The binder covers a largely hydrophobic surface on Fur4, a protein from Clostridiaceae, made up of one side of a helix, the loop after it and neighbouring strands. Every structure and outcome described here comes from computational prediction, not from measurement.

Target sequence: MDIEKYLRKYGIKVTQARLNILDILYKSESAINVEDLFQEYKKKNINVDLSTIYRTLELFENKKIIRKFDLDKGRYSYAVIRKNHKHILQCKVCEKQVEIDCPMQQIEEIIKSKTDFVLVDEELDFKISGICKDCRNKQLKP

The starting design is a 75-residue minibinder with three helices: NNHERVGRFTVEMLKKLVADATSTRDVIDAIRELIGMLAGLIEKYKGRDPEAYAMARILKANLEYIVRELEKQLQ

Here is the predicted structure of the unmutated complex.
């Protein structure tokens, strides 16, 4: 639905091939390798060559729309980057907030590749409180 | 930075530990071993590097949640 607007947000010229690939990636519950992506095109009777698929995946990866995973030695899979793995660390002293990018999407894709695991609930979102380095250094100065 | 190193370590170690896994039990065992390693990193960075400490705690908590969900699937 919003895929065209999403591509424009990232400064990507909208083409049908780019729309189709991103739609398939968005609808997938797991990372998809190129062979499975090609089969999804085949199911939809959409004619596409492999070079177009590879170039589009490279473009989307370079724009930080998708992430590449090495889930099966020498055989990459791809998924849309999920923002739900960002966490806030808040300093108890100065209340400064730091955003930490967590590799949980990579971890989940590894586990999915080896099990029939399906997350029942949405992502675990932790707010972690602590004392930032600057405030801790002030407390530790002699 | 150390919190990125904790993240990379966790991903690469999980890949290593599950490389030959053939069952959900094998995967659970691998994750439990990784949880133990993260507990060590929590102690290493506690009071020393708040971002690395937070990363290790976040990863450990999420992996513990995943183990619980996987164990439910085995029942």
């Amino acid at each position: 639905m919003d895929i065209e607007k999403y591509l424009r947000k990232y400064g990507i010229k909208v083409t049908q091939a780019r729309l189709n690939i991103l739609d398939i990636l968005y609808k997938s519950e797991s990372a998809i390798n190129v062979e499975d992506l090609f089969q999804e095109y085949k199911k939809k009777n959409i004619n596409v060559d492999l070079s177009t698929i590879y170039r589009t995946l490279e473009l989307f990866e370079n724009k930080k729309i998708i992430r590449k995973f090495d889930l099966d030695k020498g055989r990459y899979s791809y998924a849309v980057i999920r923002k739900n793995h960002k966490h806030i660390l808040q300093c108890k002293v100065c209340e400064k907030q730091v955003e930490i990018d967590c590799p949980m999407q990579q971890i989940e894709e590894i586990i999915k590749s080896k099990t029939d695991f399906v997350l029942v609930d949405e992502e675990l979102d932790f707010k972690i409180s602590g004392i930032c380095k600057d405030c801790r250094n002030k407390q530790l100065k002699p | 930075n150390n919190h990125e190193r904790v993240g990379r370590f966790t991903v690469e170690m999980l890949k290593k530990l599950v490389a030959d896994a053939t069952s959900t039990r094998d995967v659970i065992d691998a994750i439990r071993e990784l949880i133990g390693m993260l507990a060590g990193l929590i102690e290493k960075y506690k009071g020393r590097d708040p971002e690395a400490y937070a990363m290790a705690r976040i990863l450990k908590a999420n992996l513990e949640y995943i183990v619980r969900e996987l164990e439910k699937q085995l029942q």

Each round mutates the template, the best design so far, and is compared with it. Mutated residues always belong to the binder, and the residues they touch belong to the target.

## Round 1

Ile31 to Tyr and Gln73 to Asn alter residues resting on the target's Ile111 and Phe117, respectively. The variant scores below the template. No reliable binding arrangement emerges; tyrosine may be too bulky, or asparagine too short.

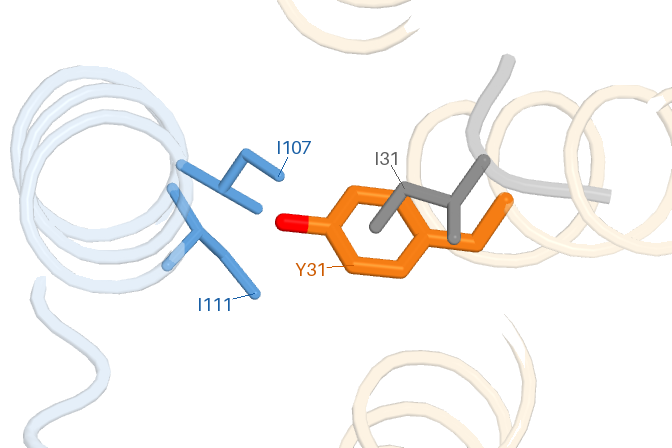
Ile31 to Tyr near Ile107 and Ile111, with the old side chain gray, the new one orange and target residues blue. Dashes in these pictures mark polar contacts in a single prediction; the text goes by what most predictions agree on, which may be fewer bonds.

## Round 2

Val27 to Trp enlarges a helix 2 contact with Lys114 and Thr115, while Ala61 to Met lengthens a helix 3 contact with Phe126. The pair scores below the template. Trp27 reaches Ile111, but the binder's Leu14, Val18 and Ala19 lose contacts with the target helix, suggesting that the ring displaces helix 1.

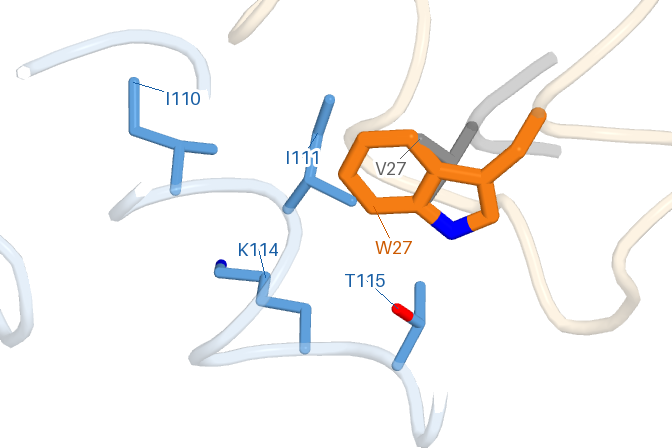
Val27 to Trp beside Ile110, Ile111, Lys114 and Thr115.

## Round 3

Glu51, which lies against Leu89, becomes His, and Leu63, which grazes Ile107 and Ile111, becomes Arg. The score falls far below the template's. The complex cannot be modelled with confidence, possibly because arginine brings charge into hydrophobic surroundings.

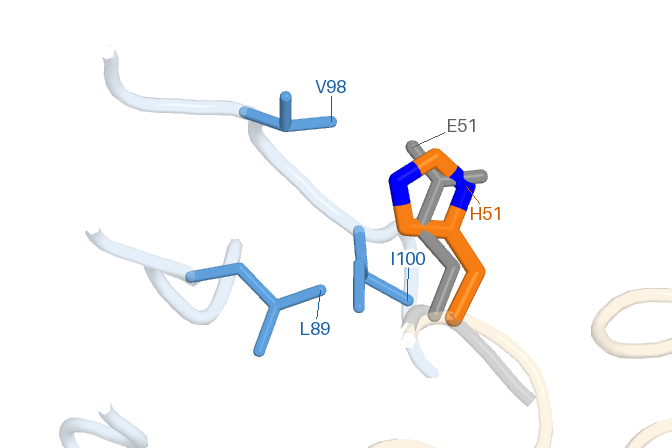
Glu51 to His near Leu89, Val98 and Ile100.

## Round 4

Val11 to Trp changes a helix 1 contact with Pro103 and Gln106, and Asn62 to Gly removes a side chain lying on Met104 and Leu124. This design scores above the template and replaces it. Trp11 covers Gln106 and Ile107, Gly62 makes little contact, and the binder's Lys15 gains a salt bridge to the target's Asp70. The ring may bury more surface, while glycine may let the helices settle closer.

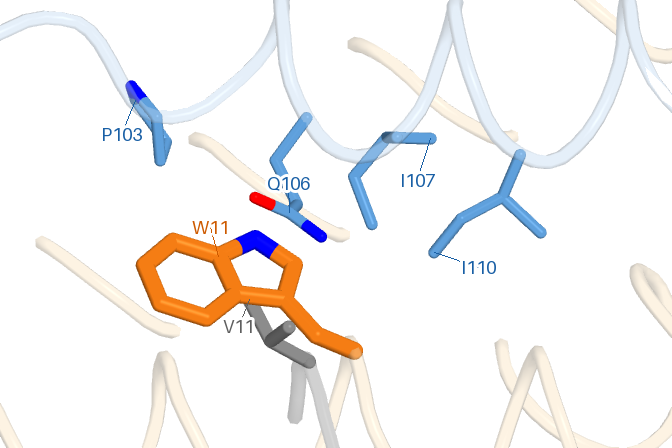
Val11 to Trp with Pro103, Gln106, Ile107 and Ile110.

## Round 5

Helix 3 receives Ala54 to Leu, Ile58 to Lys, Leu59 to Val and Glu69 to Leu. Ala54 touches Leu89 and Ile128; Ile58 touches His87, Pro103, Phe126 and Ile128; Leu59 meets Pro103 and Ile107; and Glu69 meets Phe117. The combination scores far below the template, with no dependable placement. Burying a lysine at 58 is one plausible cause.

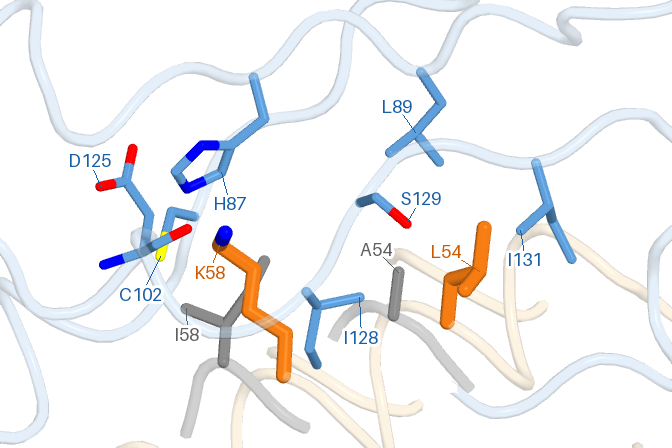
Ile58 to Lys and Ala54 to Leu near His87, Leu89, Cys102 and Ile128.

## Round 6

Gly47 to Phe adds a ring to a loop that only brushes Arg136, and Ala54 to Leu again enlarges the contact with Leu89 and Ile128. Scoring above the template, this pair is carried forward. Phe47 lies against Ile131 and Arg136, and Leu54 extends to Ile88, Glu99 and Ile100. Both probably improve hydrophobic coverage, which suggests that round 5 suffered from its other mutations.

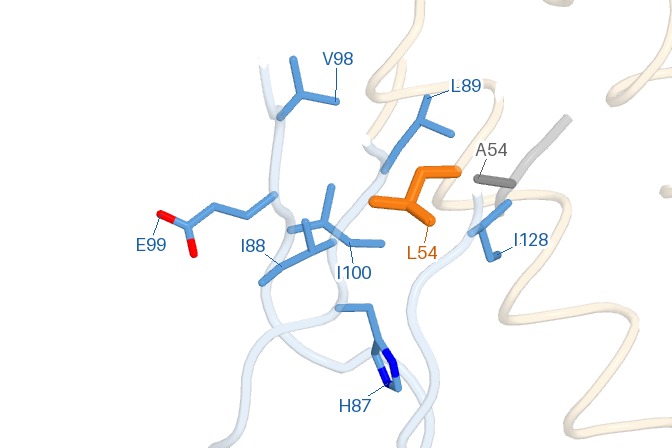
Ala54 to Leu among Ile88, Leu89, Glu99, Ile100 and Ile128.

## Round 7

The mutations are Val18 to Glu at Lys114, Leu54 to Thr on the strands, Ala61 to Trp at a faint contact with Leu124, and Leu70 to Val at Phe117. The result scores far below the template. Its position on the target is uncertain, and reduced hydrophobic packing at 18, 54 or 70 could contribute.

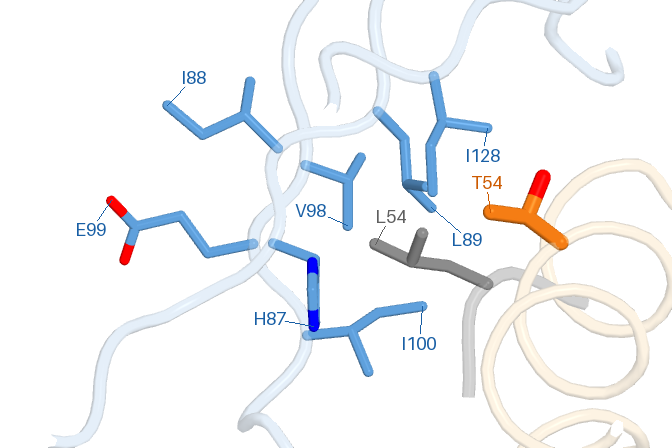
Leu54 to Thr near Leu89, Val98, Ile100 and Ile128.

## Round 8

Gly62, barely in reach of Met104 and Leu124, becomes Glu, while Gln73, on Phe117, becomes Leu. Together they score far below the template. No convincing complex forms in the model, perhaps because a carboxylate fits poorly beside methionine and leucine.

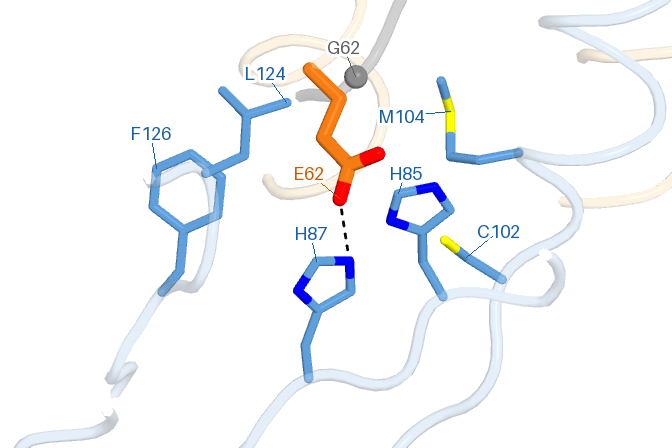
Gly62 to Glu near His87, Met104, Leu124 and Phe126.

## Round 9

Leu14 to Tyr alters a contact with Ile107, Ile110 and Ile111, and Arg57 to Trp one with Ile128. The design scores below the template. Trp57 adds Phe126, but Tyr14 loses Ile107 and the binder's Lys15 leaves Ile110. A flat ring may fit these branched isoleucines less well than leucine does.

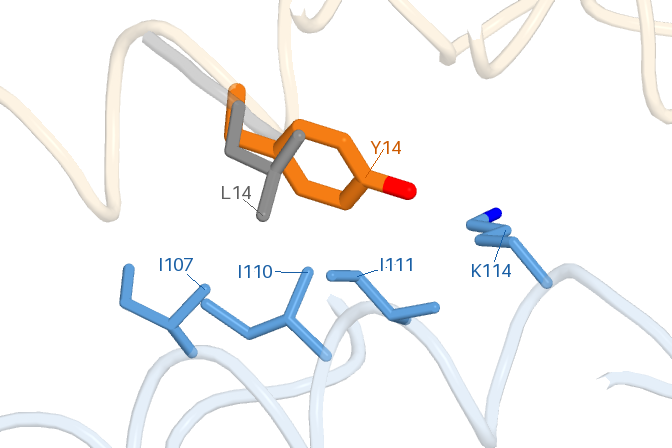
Leu14 to Tyr beside Ile107, Ile110, Ile111 and Lys114.

## Round 10

Leu59 to Tyr and Leu63 to Gln replace two leucines on Ile107, the first also touching Pro103. Their score is far below the template's. The binder finds no reliable position, consistent with this patch preferring aliphatic partners.

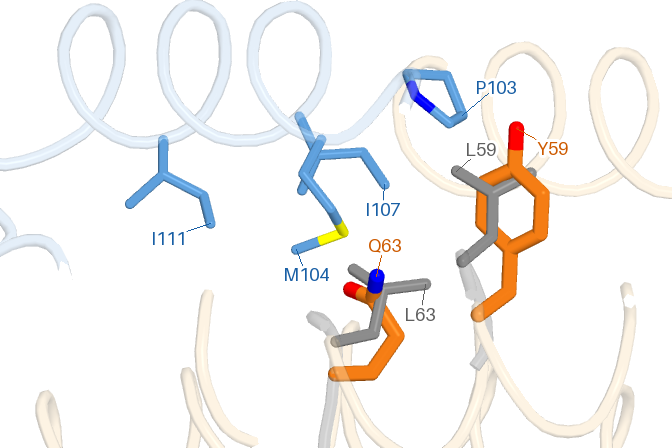
Leu59 to Tyr and Leu63 to Gln near Pro103, Met104, Ile107 and Ile111.

## Round 11

Lys46 to Arg changes a loop residue with no stable target contact. Pro50 to Phe, Tyr53 to Glu and Ile66 to Leu change residues touching Val98, Leu89 and Ile111, respectively. The set scores above the template and takes its place. Phe50 spreads over Leu89 to Cys91, Val98 and Gly130 to Cys132, while Leu66 adds Glu108 and Phe117. Glu53 stays on Leu89, and Arg46 remains free. Broader packing at both ends of helix 3 is the likely benefit, though no mutation is tested alone.

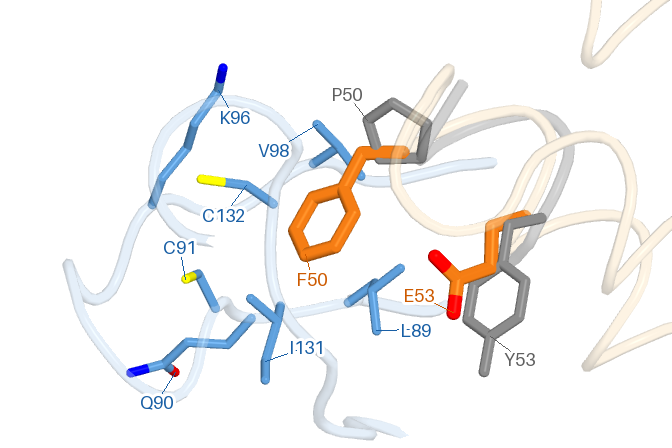
Pro50 to Phe and Tyr53 to Glu with Leu89, Cys91, Val98, Ile131 and Cys132.

## Round 12

Leu14 to Ala and Leu63 to Val shorten contacts with Ile107, and at position 14 also with Ile110. Phe47 to Tyr, at Ile131 and Arg136, and Leu54 to Phe, on the strands, add bulk. This variant scores far below the template. Ala14 and Val63 hardly reach the target, Tyr47 loses Ile131, and Phe54 loses Val98 and Glu99, so packing appears to loosen on both helix and strands.

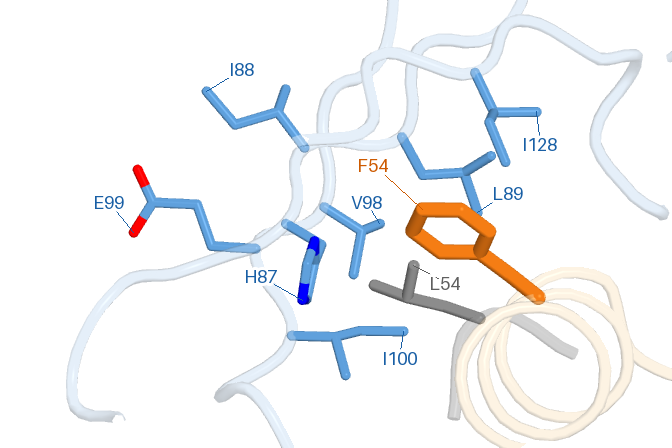
Leu54 to Phe among His87, Leu89, Val98, Ile100 and Ile128.

## Round 13

Trp11 to Ile shrinks the contact with Gln106 and Ile107. Tyr65 to Arg replaces a residue that touches Glu122 and hydrogen-bonds to the backbone of Asp121. The pair lands far below the template in score. Arg65 forms a salt bridge with Glu108, but Ile11 misses Ile107 and the binder's Lys15 releases Asp70. The new ion pair apparently cannot offset the losses.

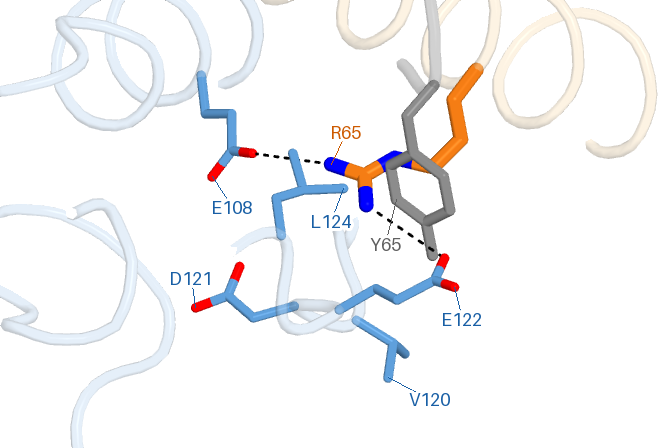
Tyr65 to Arg near Glu108, Asp121, Glu122 and Leu124.

## Round 14

Phe47 to Met removes the ring on Ile131 and Arg136, and Leu54 to Ile reshapes the contact spanning the strands. The design scores far below the template. Met47 only skims Arg136, Ile54 keeps just Leu89 and Ile128, and the binder's Phe50 loses part of its site. Shape seems to matter here as well as hydrophobicity.

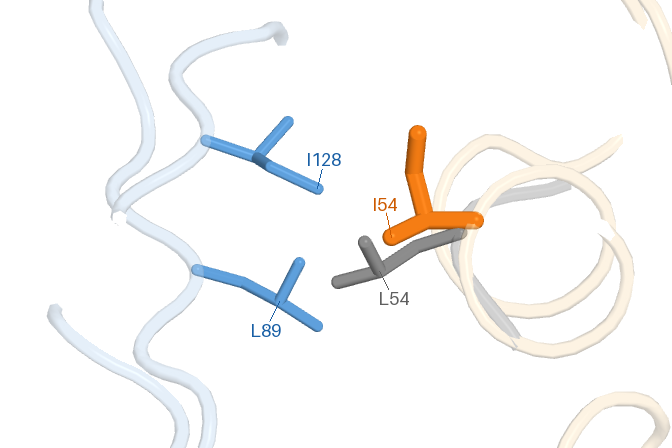
Leu54 to Ile with Leu89 and Ile128, the old binder laid onto the new pose.

## Round 15

Phe47, on Ile131 and Arg136, becomes His, and Glu53, on Leu89, becomes Asn. Here the score is far below the template's. His47 keeps Arg136 and hydrogen-bonds to the backbone of Ile131, while Asn53 nearly leaves Leu89. The polar bond may be a poor exchange for nonpolar packing.

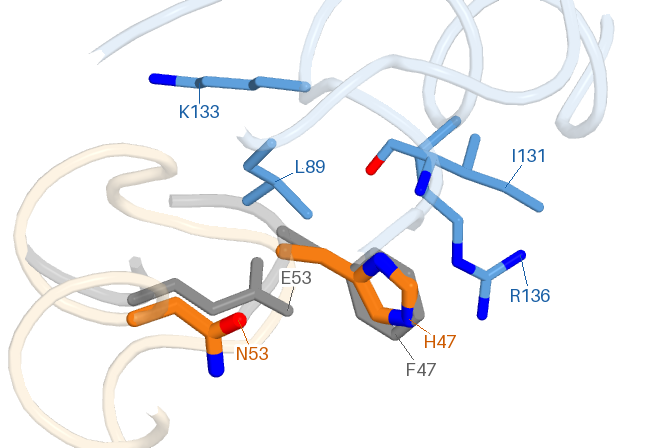
Phe47 to His and Glu53 to Asn near Leu89, Ile131, Lys133 and Arg136.

## Round 16

Ile31 to Leu varies the helix 2 contact with Ile111, and Arg48 to Thr a marginal loop contact with Lys133. The variant scores about level with the template, which is retained. Both contacts persist, suggesting tolerance of these substitutions.

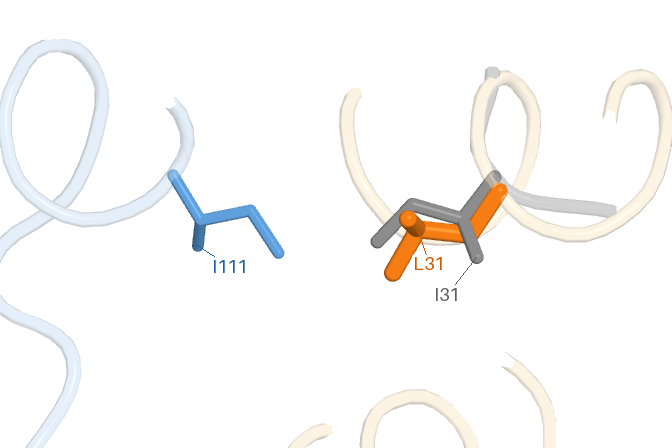
Ile31 to Leu beside Ile111.

## Round 17

Trp11 to Val and Leu54 to Ala restore starting residues, at Gln106 and Ile107 and on the strands, respectively. The reversal scores far below the template. Val11 trades Ile107 for Pro103, Ala54 reaches only Leu89 and Ile128, and the salt bridge to the target's Asp70 disappears. The smaller side chains probably leave too much surface uncovered.

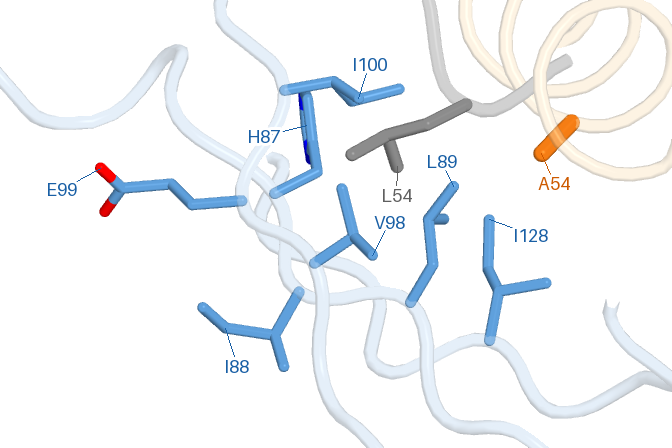
Leu54 to Ala near Leu89, Val98, Ile100 and Ile128.

## Round 18

Leu54 to Ala, on the strands, is now paired with Leu66 to Ile, at Glu108, Ile111 and Phe117. This too scores far below the template. Ile66 keeps Ile111 but exchanges its other partners for Leu119. As in round 17, Ala54 covers little and the binder's Phe47 loses Ile131, hinting that Leu54 helps seat its neighbours.

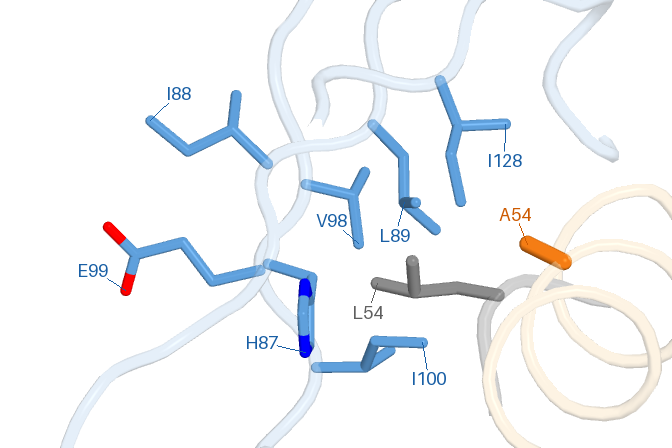
Leu54 to Ala with His87, Ile88, Leu89, Glu99 and Ile128.

## Round 19

Ile31 to Gly removes a side chain on Ile111, and Arg48 to Asn alters the slight contact with Lys133. Met55 to Glu and Ile58 to Leu change residues on Ile100 and Pro103, with Ile58 also touching His87. The design scores below the template. Gly31 loses contact, Asn48 remains marginal, and both Glu55 and Leu58 lose Pro103. Thinner hydrophobic packing is the probable cost.

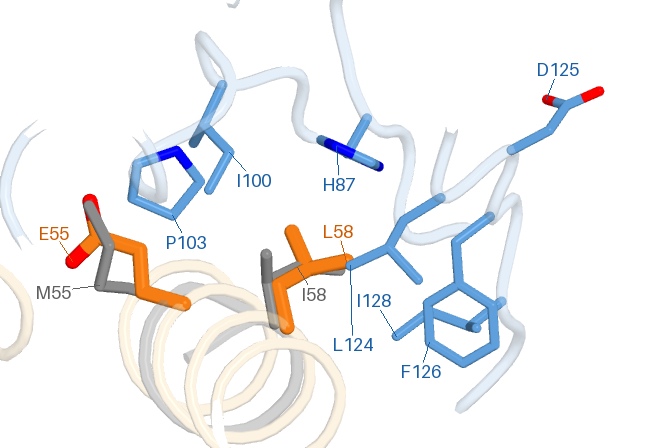
Ile58 to Leu and Met55 to Glu near His87, Ile100 and Pro103.

## The final design

The best design is that of round 11, which also carries the mutations from rounds 4 and 6. It scores far above the starting design, and its interface is predicted with confidence.

Final sequence: NNHERVGRFTWEMLKKLVADATSTRDVIDAIRELIGMLAGLIEKYRFRDFEAELMARILKAGLEYLVRELEKQLQ

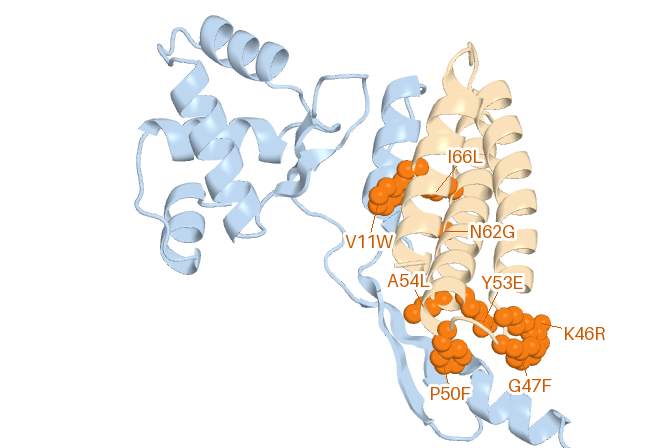
The final complex, with the target pale blue, the binder pale orange and side chains that differ from the start as orange spheres.

The predictions favor continuous hydrophobic coverage of Fur4's strands and helix, although paired and grouped mutations leave individual contributions uncertain. On the strand side, they favor phenylalanine at binder positions 47 and 50, near the target's Ile131, and leucine at 54, spanning Leu89, Ile100 and Ile128. Met55 and Ile58 continue the nonpolar surface to the target's Pro103.

Along the target's Ile107, Ile110, Ile111 and Phe117, the preferred binder has tryptophan at 11, leucines at 14, 59, 63, 66 and 70, valine at 27, and isoleucine or leucine at 31. It keeps glycine at 62, with Lys15 and Tyr65 making polar contacts to the target's Asp70 and Asp121.

The predictions argue against charge at 58, 62 or 63, aromatic bulk at 14, 27 or 31, smaller residues at 11, and every tested replacement for Phe47 or Leu54. A new salt bridge or hydrogen bond does not rescue the predicted binding of variants that give up hydrophobic packing.